# Mutating an antibody Fv against a DUF3168 domain-containing protein

## The starting design

The starting design was an antibody Fv set against a DUF3168 domain-containing protein from Actinomycetaceae. All structures and binding outcomes described here were computed, not measured.

Target: MTPEEILIKALADGLRLRVSGDVPATRPDAFVTVERTGGAQTRFLDHGTYAVQVWAKSRANAGKLAQTVASYITNQLPTENAHIGRSTVESLYHFPDPDSPLERYQLTVSAVITLS

Starting design: VH: DVQLQESGPSLVKPSQTLSLTCSVTGDSKRFGVWSWIRKFPGNRLEYMGYVLDTGFTFYNPSLKSRISITRDTSKNQYYLDLNSVTTEDTATYYCANGNLAYWGQGTLVTVSA VL: DIVLTQSPATLSVTPGNSVSLSCRASQSIDDRLHWYQQKSHESPRLLIKYASQLVSGIPSRFRGRGRGTRFRLSINSVETEDFGMYFCQQSKDQLLTFGGGTKLEIK

Residues are numbered sequentially along each chain. Heavy-chain F31 lay against target L15, T68, Y72 and Q76, while heavy-chain V33, Y50 and F56 covered target L15 through L17. Light-chain D31 and R32 formed salt bridges with target K9 and D13. Each candidate was compared with the parent sequence, the best design at that point.

## Heavy-chain F31L + light-chain D31Y

F31 packed against the target's helices, and D31 paired with target K9. Mutating both was predicted to weaken binding. No reliable pose emerged, so the cost of losing the ring or the charge could not be traced.

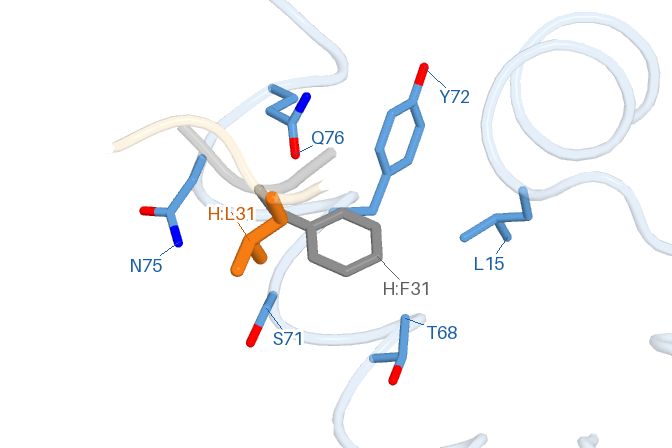
Heavy-chain F31L near target L15, T68, Y72 and Q76, with the old side chain gray, the new one orange and target residues blue. The close-ups each come from a single predicted structure, whose polar contacts are dashed; a bond that most other predictions lack is treated as absent in the text.

## Heavy-chain D53N + light-chain L96I

D53 had no consistent target contact, and L96 grazed target R16. Predicted binding was essentially unchanged, and the parent stayed. I96 packed against R16, but light-chain S91 lost its hydrogen bond there, perhaps offsetting the gain.

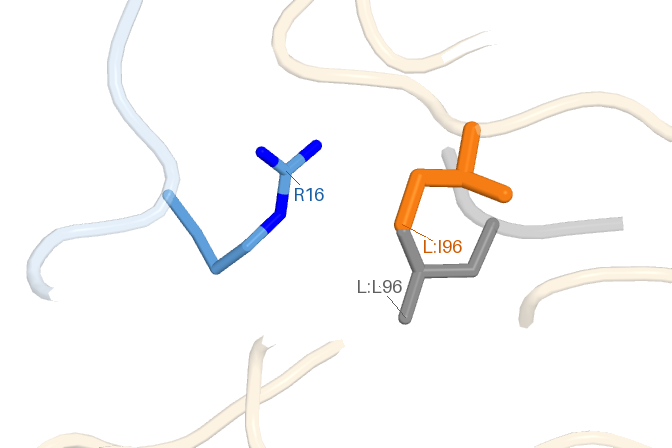
Light-chain L96I beside target R16.

## Heavy-chain G55E + light-chain Y50S

G55 made no lasting contact, whereas Y50 packed against and hydrogen-bonded to target D13. This candidate was more likely to bind, by the model, and became the parent. Neither new residue held the target, although heavy-chain N99 gained a hydrogen bond to the D13 backbone. Any benefit seemed indirect.

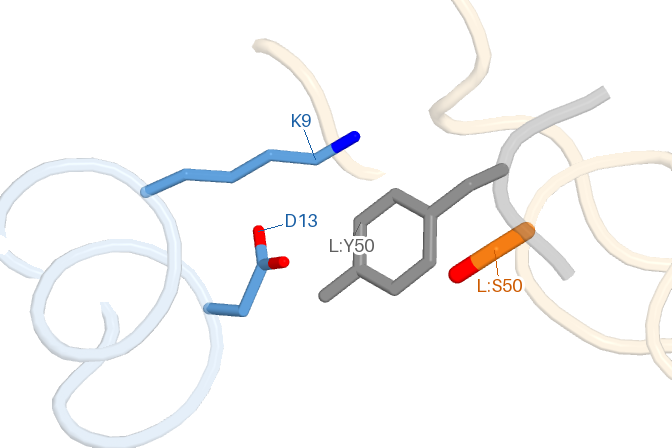
Light-chain Y50S near target K9 and D13.

## Heavy-chain G32Y

G32, in CDR-H1, had no steady hold on the target. Tyrosine was predicted to strengthen binding greatly and was carried forward. It packed against target L15, S71, Y72 and Q76 and hydrogen-bonded to the side chain and backbone of S71. Heavy-chain F31 left target L15 and T68, and heavy-chain R30 lost its salt bridge to target E80. A ring burying nonpolar surface, anchored by its hydroxyl, apparently outweighed those losses.

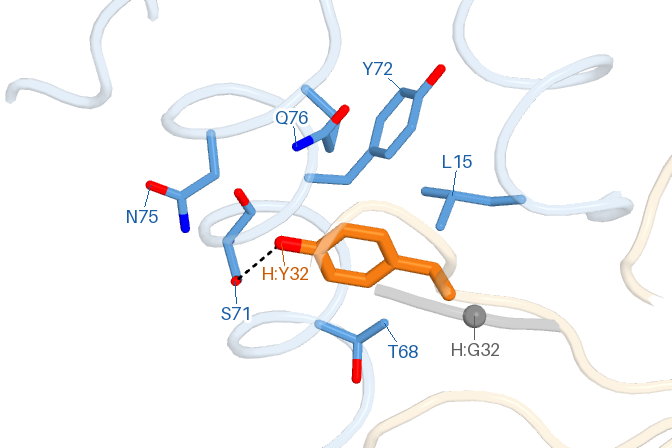
Heavy-chain G32Y among target L15, S71, Y72 and Q76.

## Heavy-chain L52V

L52, in CDR-H2, rested on target L15 and L17. Valine made the design less likely to bind, by the model. It only brushed L15 and T68, probably being too short to pack properly.

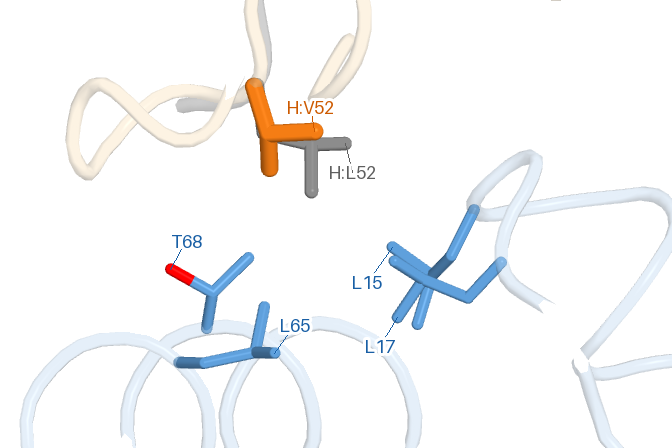
Heavy-chain L52V near target L15, L17 and T68.

## Heavy-chain F56L + light-chain Q94F

F56 lay on target L17 and A30, and Q94 hydrogen-bonded to the backbone of target R16. Predicted binding held about level, leaving the parent in place. L56 kept only A30, while F94 spread over target R16, L17 and R18, possibly compensating.

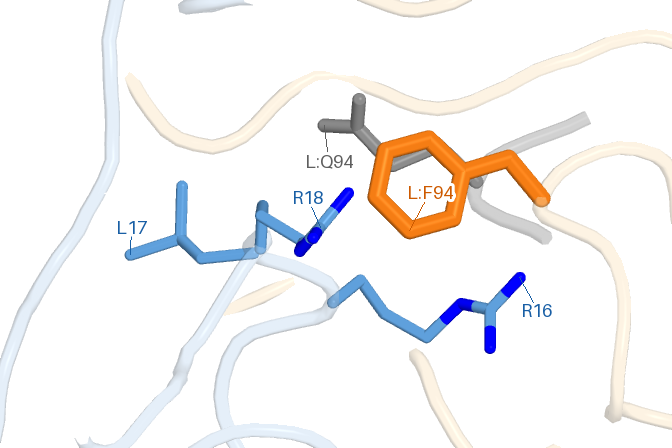
Light-chain Q94F along target R16, L17 and R18.

## Heavy-chain R30K + light-chain S50Y

R30 leaned on target Q76, and S50 had no regular contact. The pair was predicted to strengthen binding and became the parent. K30 kept Q76, and the restored Y50 packed against target K9 and D13, hydrogen-bonding to the latter. Light-chain R32 also no longer crowded the like-charged K9. These changes plausibly helped, but neither mutation was tested alone.

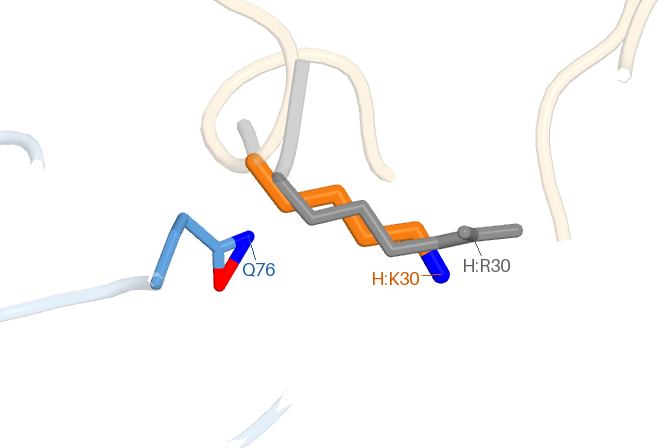
Heavy-chain R30K beside target Q76.

## Heavy-chain Y32I

Y32 now touched target L15, T68, S71, Y72 and Q76. With isoleucine, the model found binding far less likely. Only the T68 and Y72 contacts survived, and both S71 hydrogen bonds vanished, suggesting that hydrophobicity alone was insufficient.

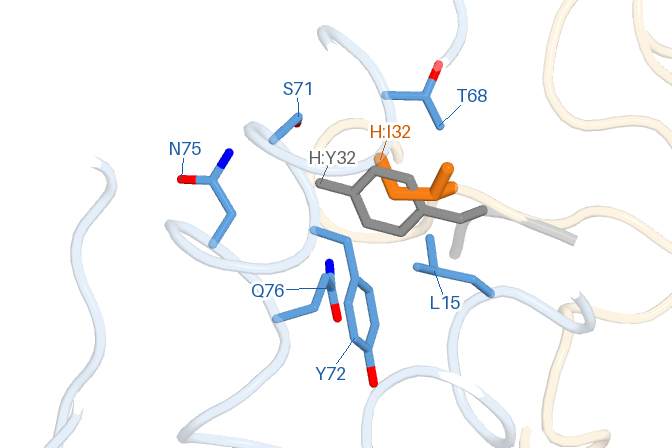
Heavy-chain Y32I near target T68, S71 and Y72.

## Heavy-chain G98D + light-chain Y50K

G98, in CDR-H3, skimmed target R16, while Y50 covered target K9 and D13. These mutations were predicted to weaken binding. D98 found no stable partner, and K50 formed a salt bridge with D13 but lost the ring's packing, perhaps a poor exchange.

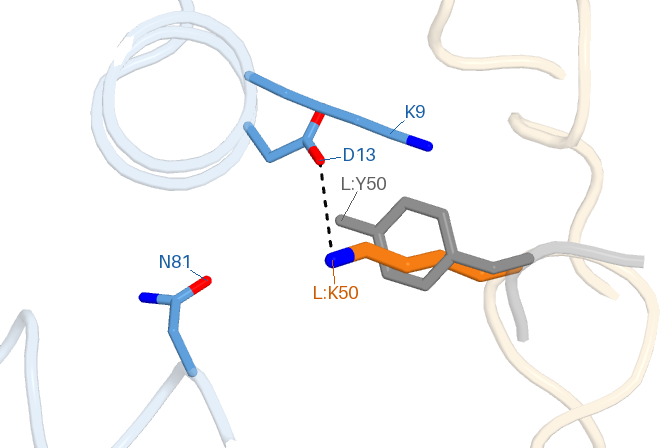
Light-chain Y50K near target K9 and D13.

## Heavy-chain K30H + V33M

K30 touched target Q76, and V33 sat against target L15 and R16. A large weakening of binding was predicted. H30 hardly reached Q76, and M33 kept valine's partners. Heavy-chain Y32, however, shifted toward target G14 and lost its S71 hydrogen bonds, possibly displaced by the longer methionine.

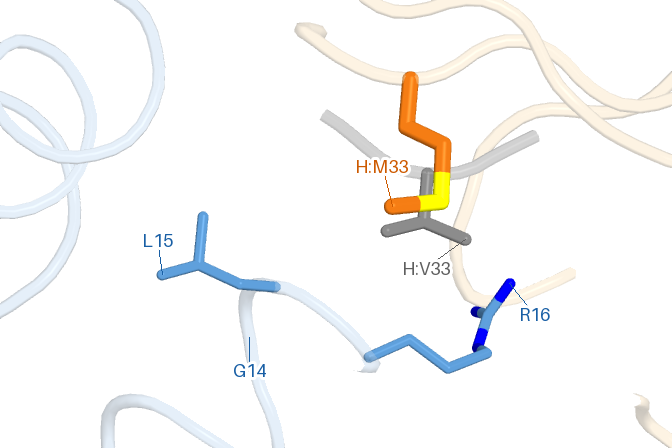
Heavy-chain V33M beside target G14, L15 and R16.

## Heavy-chain Y32P + light-chain D93G

Y32 was anchored at target S71, and the D93 backbone hydrogen-bonded to target R16. By the model, this candidate was less likely to bind. G93 preserved the backbone bond, but P32 reached only target L15 and Y72, making proline the likelier cause.

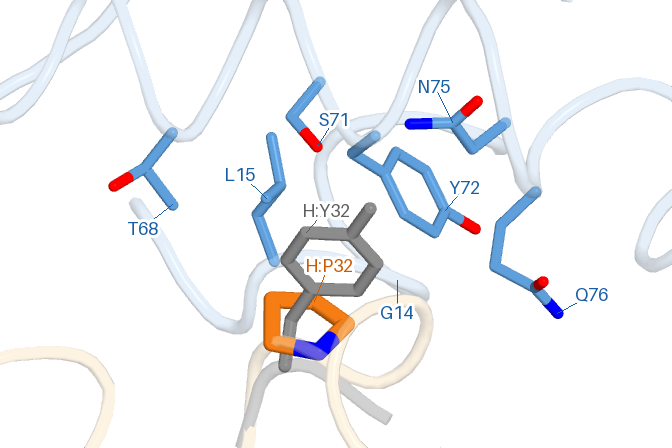
Heavy-chain Y32P near target L15, S71 and Y72.

## Light-chain S91Y + D93T

Both CDR-L3 residues hydrogen-bonded to target R16 through their backbones. Replacing them was predicted to weaken binding sharply. Yet both bonds persisted, and Y91 added packing on target D13 and R16 and a hydrogen bond to the D13 backbone. The contacts did not explain the result.

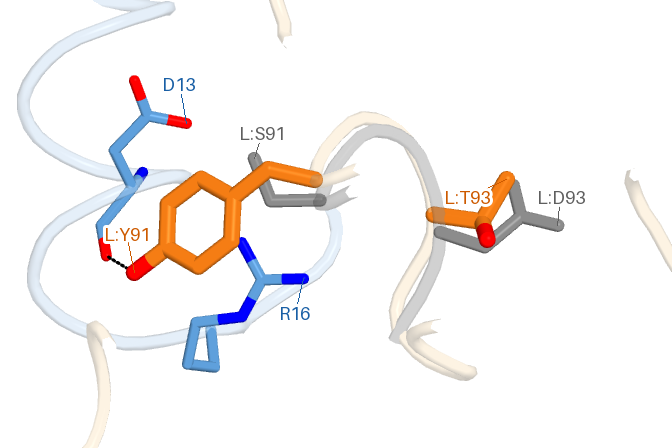
Light-chain S91Y + D93T near target D13 and R16.

## Light-chain R32T + Y50F

Both residues packed against target K9, and they held target D13 through a salt bridge and a hydrogen bond, respectively. The candidate was about as likely to bind, by the model, and was not adopted. T32 scarcely met K9, and F50 kept only packing on D13, so those polar bonds appeared dispensable.

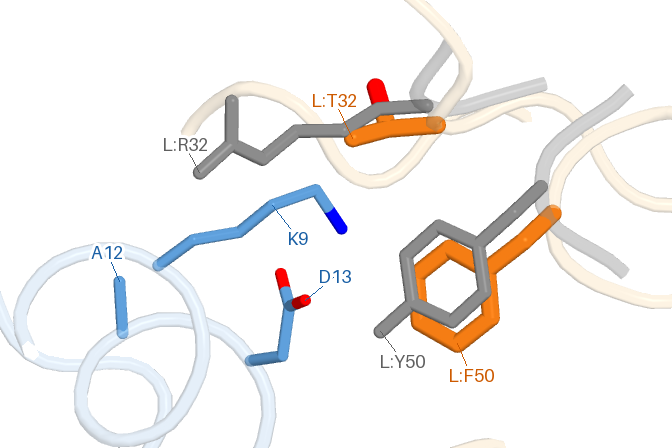
Light-chain R32T + Y50F near target K9 and D13.

## Heavy-chain F56I + light-chain Y50V

F56 covered target L17 and A30, and Y50 covered target K9 and D13. Predicted binding weakened. I56 moved to target L65, V50 lost contact, and light-chain R32 again approached the positive K9. Losing either ring might have contributed.

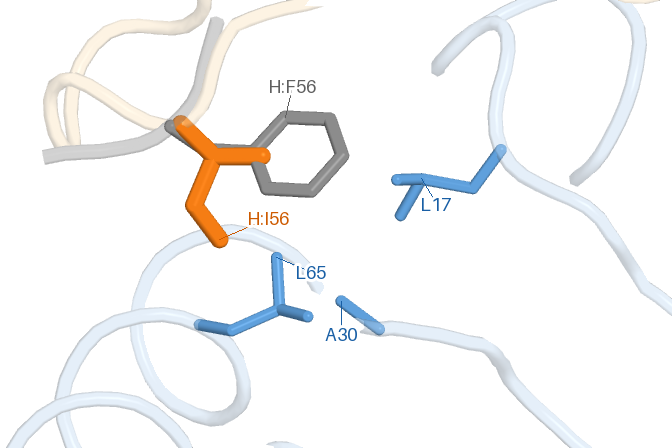
Heavy-chain F56I near target L17, A30 and L65.

## Heavy-chain G98F + light-chain Y50F

G98 lay just within reach of target R16, and Y50 hydrogen-bonded to target D13. The model rated this candidate far less likely to bind and gave no dependable pose. Since F50 had been tolerated in another pairing, crowding by F98 was the more plausible cause.

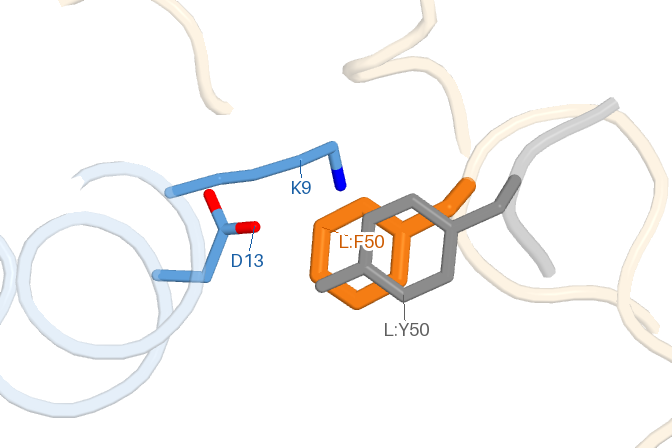
Light-chain Y50F near target K9 and D13.

## Heavy-chain L52V in the updated parent

L52 now packed against target L17 and T68. Valine was again predicted to weaken binding. It made only glancing contacts with target L15, L17, L65 and T68, consistent with insufficient reach.

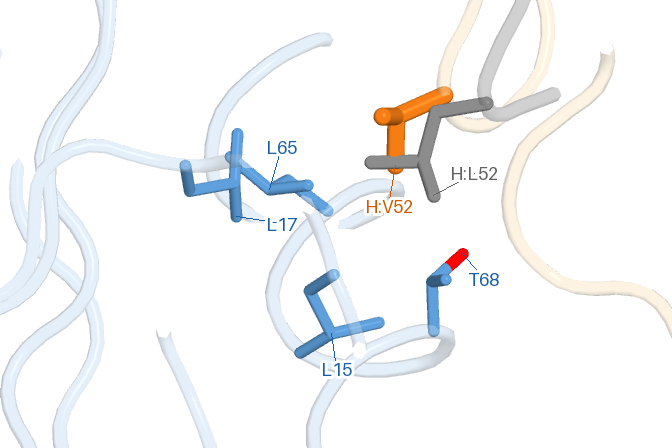
Heavy-chain L52V among target L15, L17, L65 and T68.

## Heavy-chain Y32F + light-chain R32G

Y32 hydrogen-bonded to target S71, and R32 paired with target D13. Binding became less likely, by the model. F32 retained most of the packing but neither hydrogen bond, and G32 lost contact. The earlier tolerance of R32T pointed toward the missing hydroxyl, although glycine might also have loosened CDR-L1.

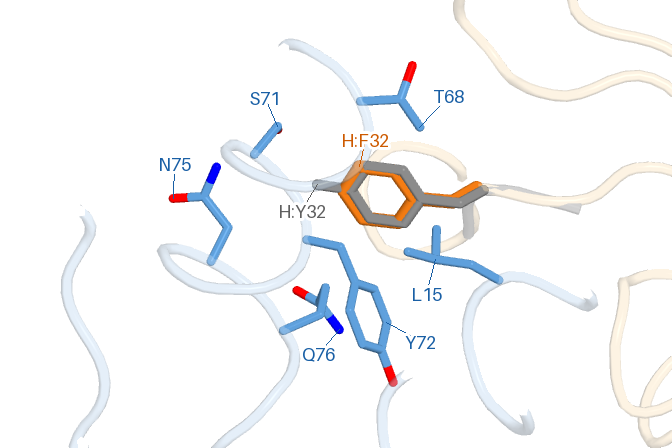
Heavy-chain Y32F near target L15, S71 and Y72.

## Heavy-chain Y32P

Y32 spanned the surface from target L15 to Q76. Proline alone was predicted to weaken binding greatly. It touched only L15 and Y72, while heavy-chain F56 left target L17 and light-chain Q94 released target R16. Removing the anchor apparently disturbed other loops too.

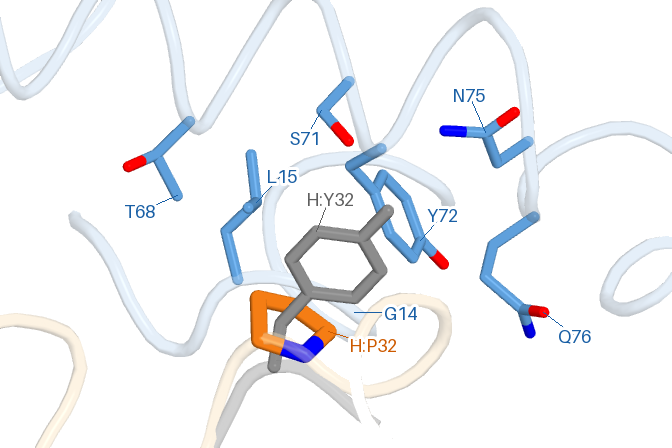
Heavy-chain Y32P near target L15, Y72 and Q76.

## The final design

The best design combined heavy-chain R30K + G32Y + G55E with the original light chain. By the model, it was far more likely to bind than the starting design, and its interface was predicted with confidence.

Final design: VH: DVQLQESGPSLVKPSQTLSLTCSVTGDSKKFYVWSWIRKFPGNRLEYMGYVLDTEFTFYNPSLKSRISITRDTSKNQYYLDLNSVTTEDTATYYCANGNLAYWGQGTLVTVSA VL: DIVLTQSPATLSVTPGNSVSLSCRASQSIDDRLHWYQQKSHESPRLLIKYASQLVSGIPSRFRGRGRGTRFRLSINSVETEDFGMYFCQQSKDQLLTFGGGTKLEIK

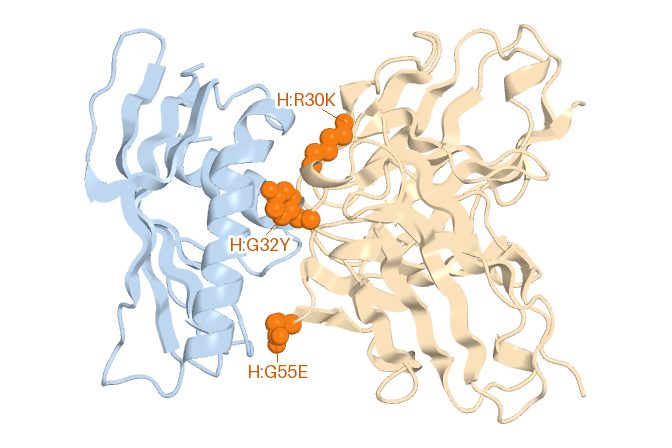
The final complex, with the target pale blue, the binder pale orange and side chains differing from the start as orange spheres.

## What this target wants from a binder

The predictions most clearly favored tyrosine at heavy-chain 32, with its ring against target L15, Y72 and Q76 and its hydroxyl at S71. They also favored leucine over valine at heavy-chain 52, beside target L17 and T68. Around target L15 through L17, the preferred design kept compact heavy-chain V33, aromatic heavy-chain Y50 and F56, and hydrogen bonds to R16 from light-chain S91, D93 and Q94. At target K9 and D13 it kept complementary charges and light-chain Y50, although the polar bonds to D13 seemed negotiable.

The predictions argued against isoleucine or proline at heavy-chain 32. Less certainly, because these mutations came in pairs, they discouraged replacing heavy-chain G98 or enlarging heavy-chain V33 or light-chain S91.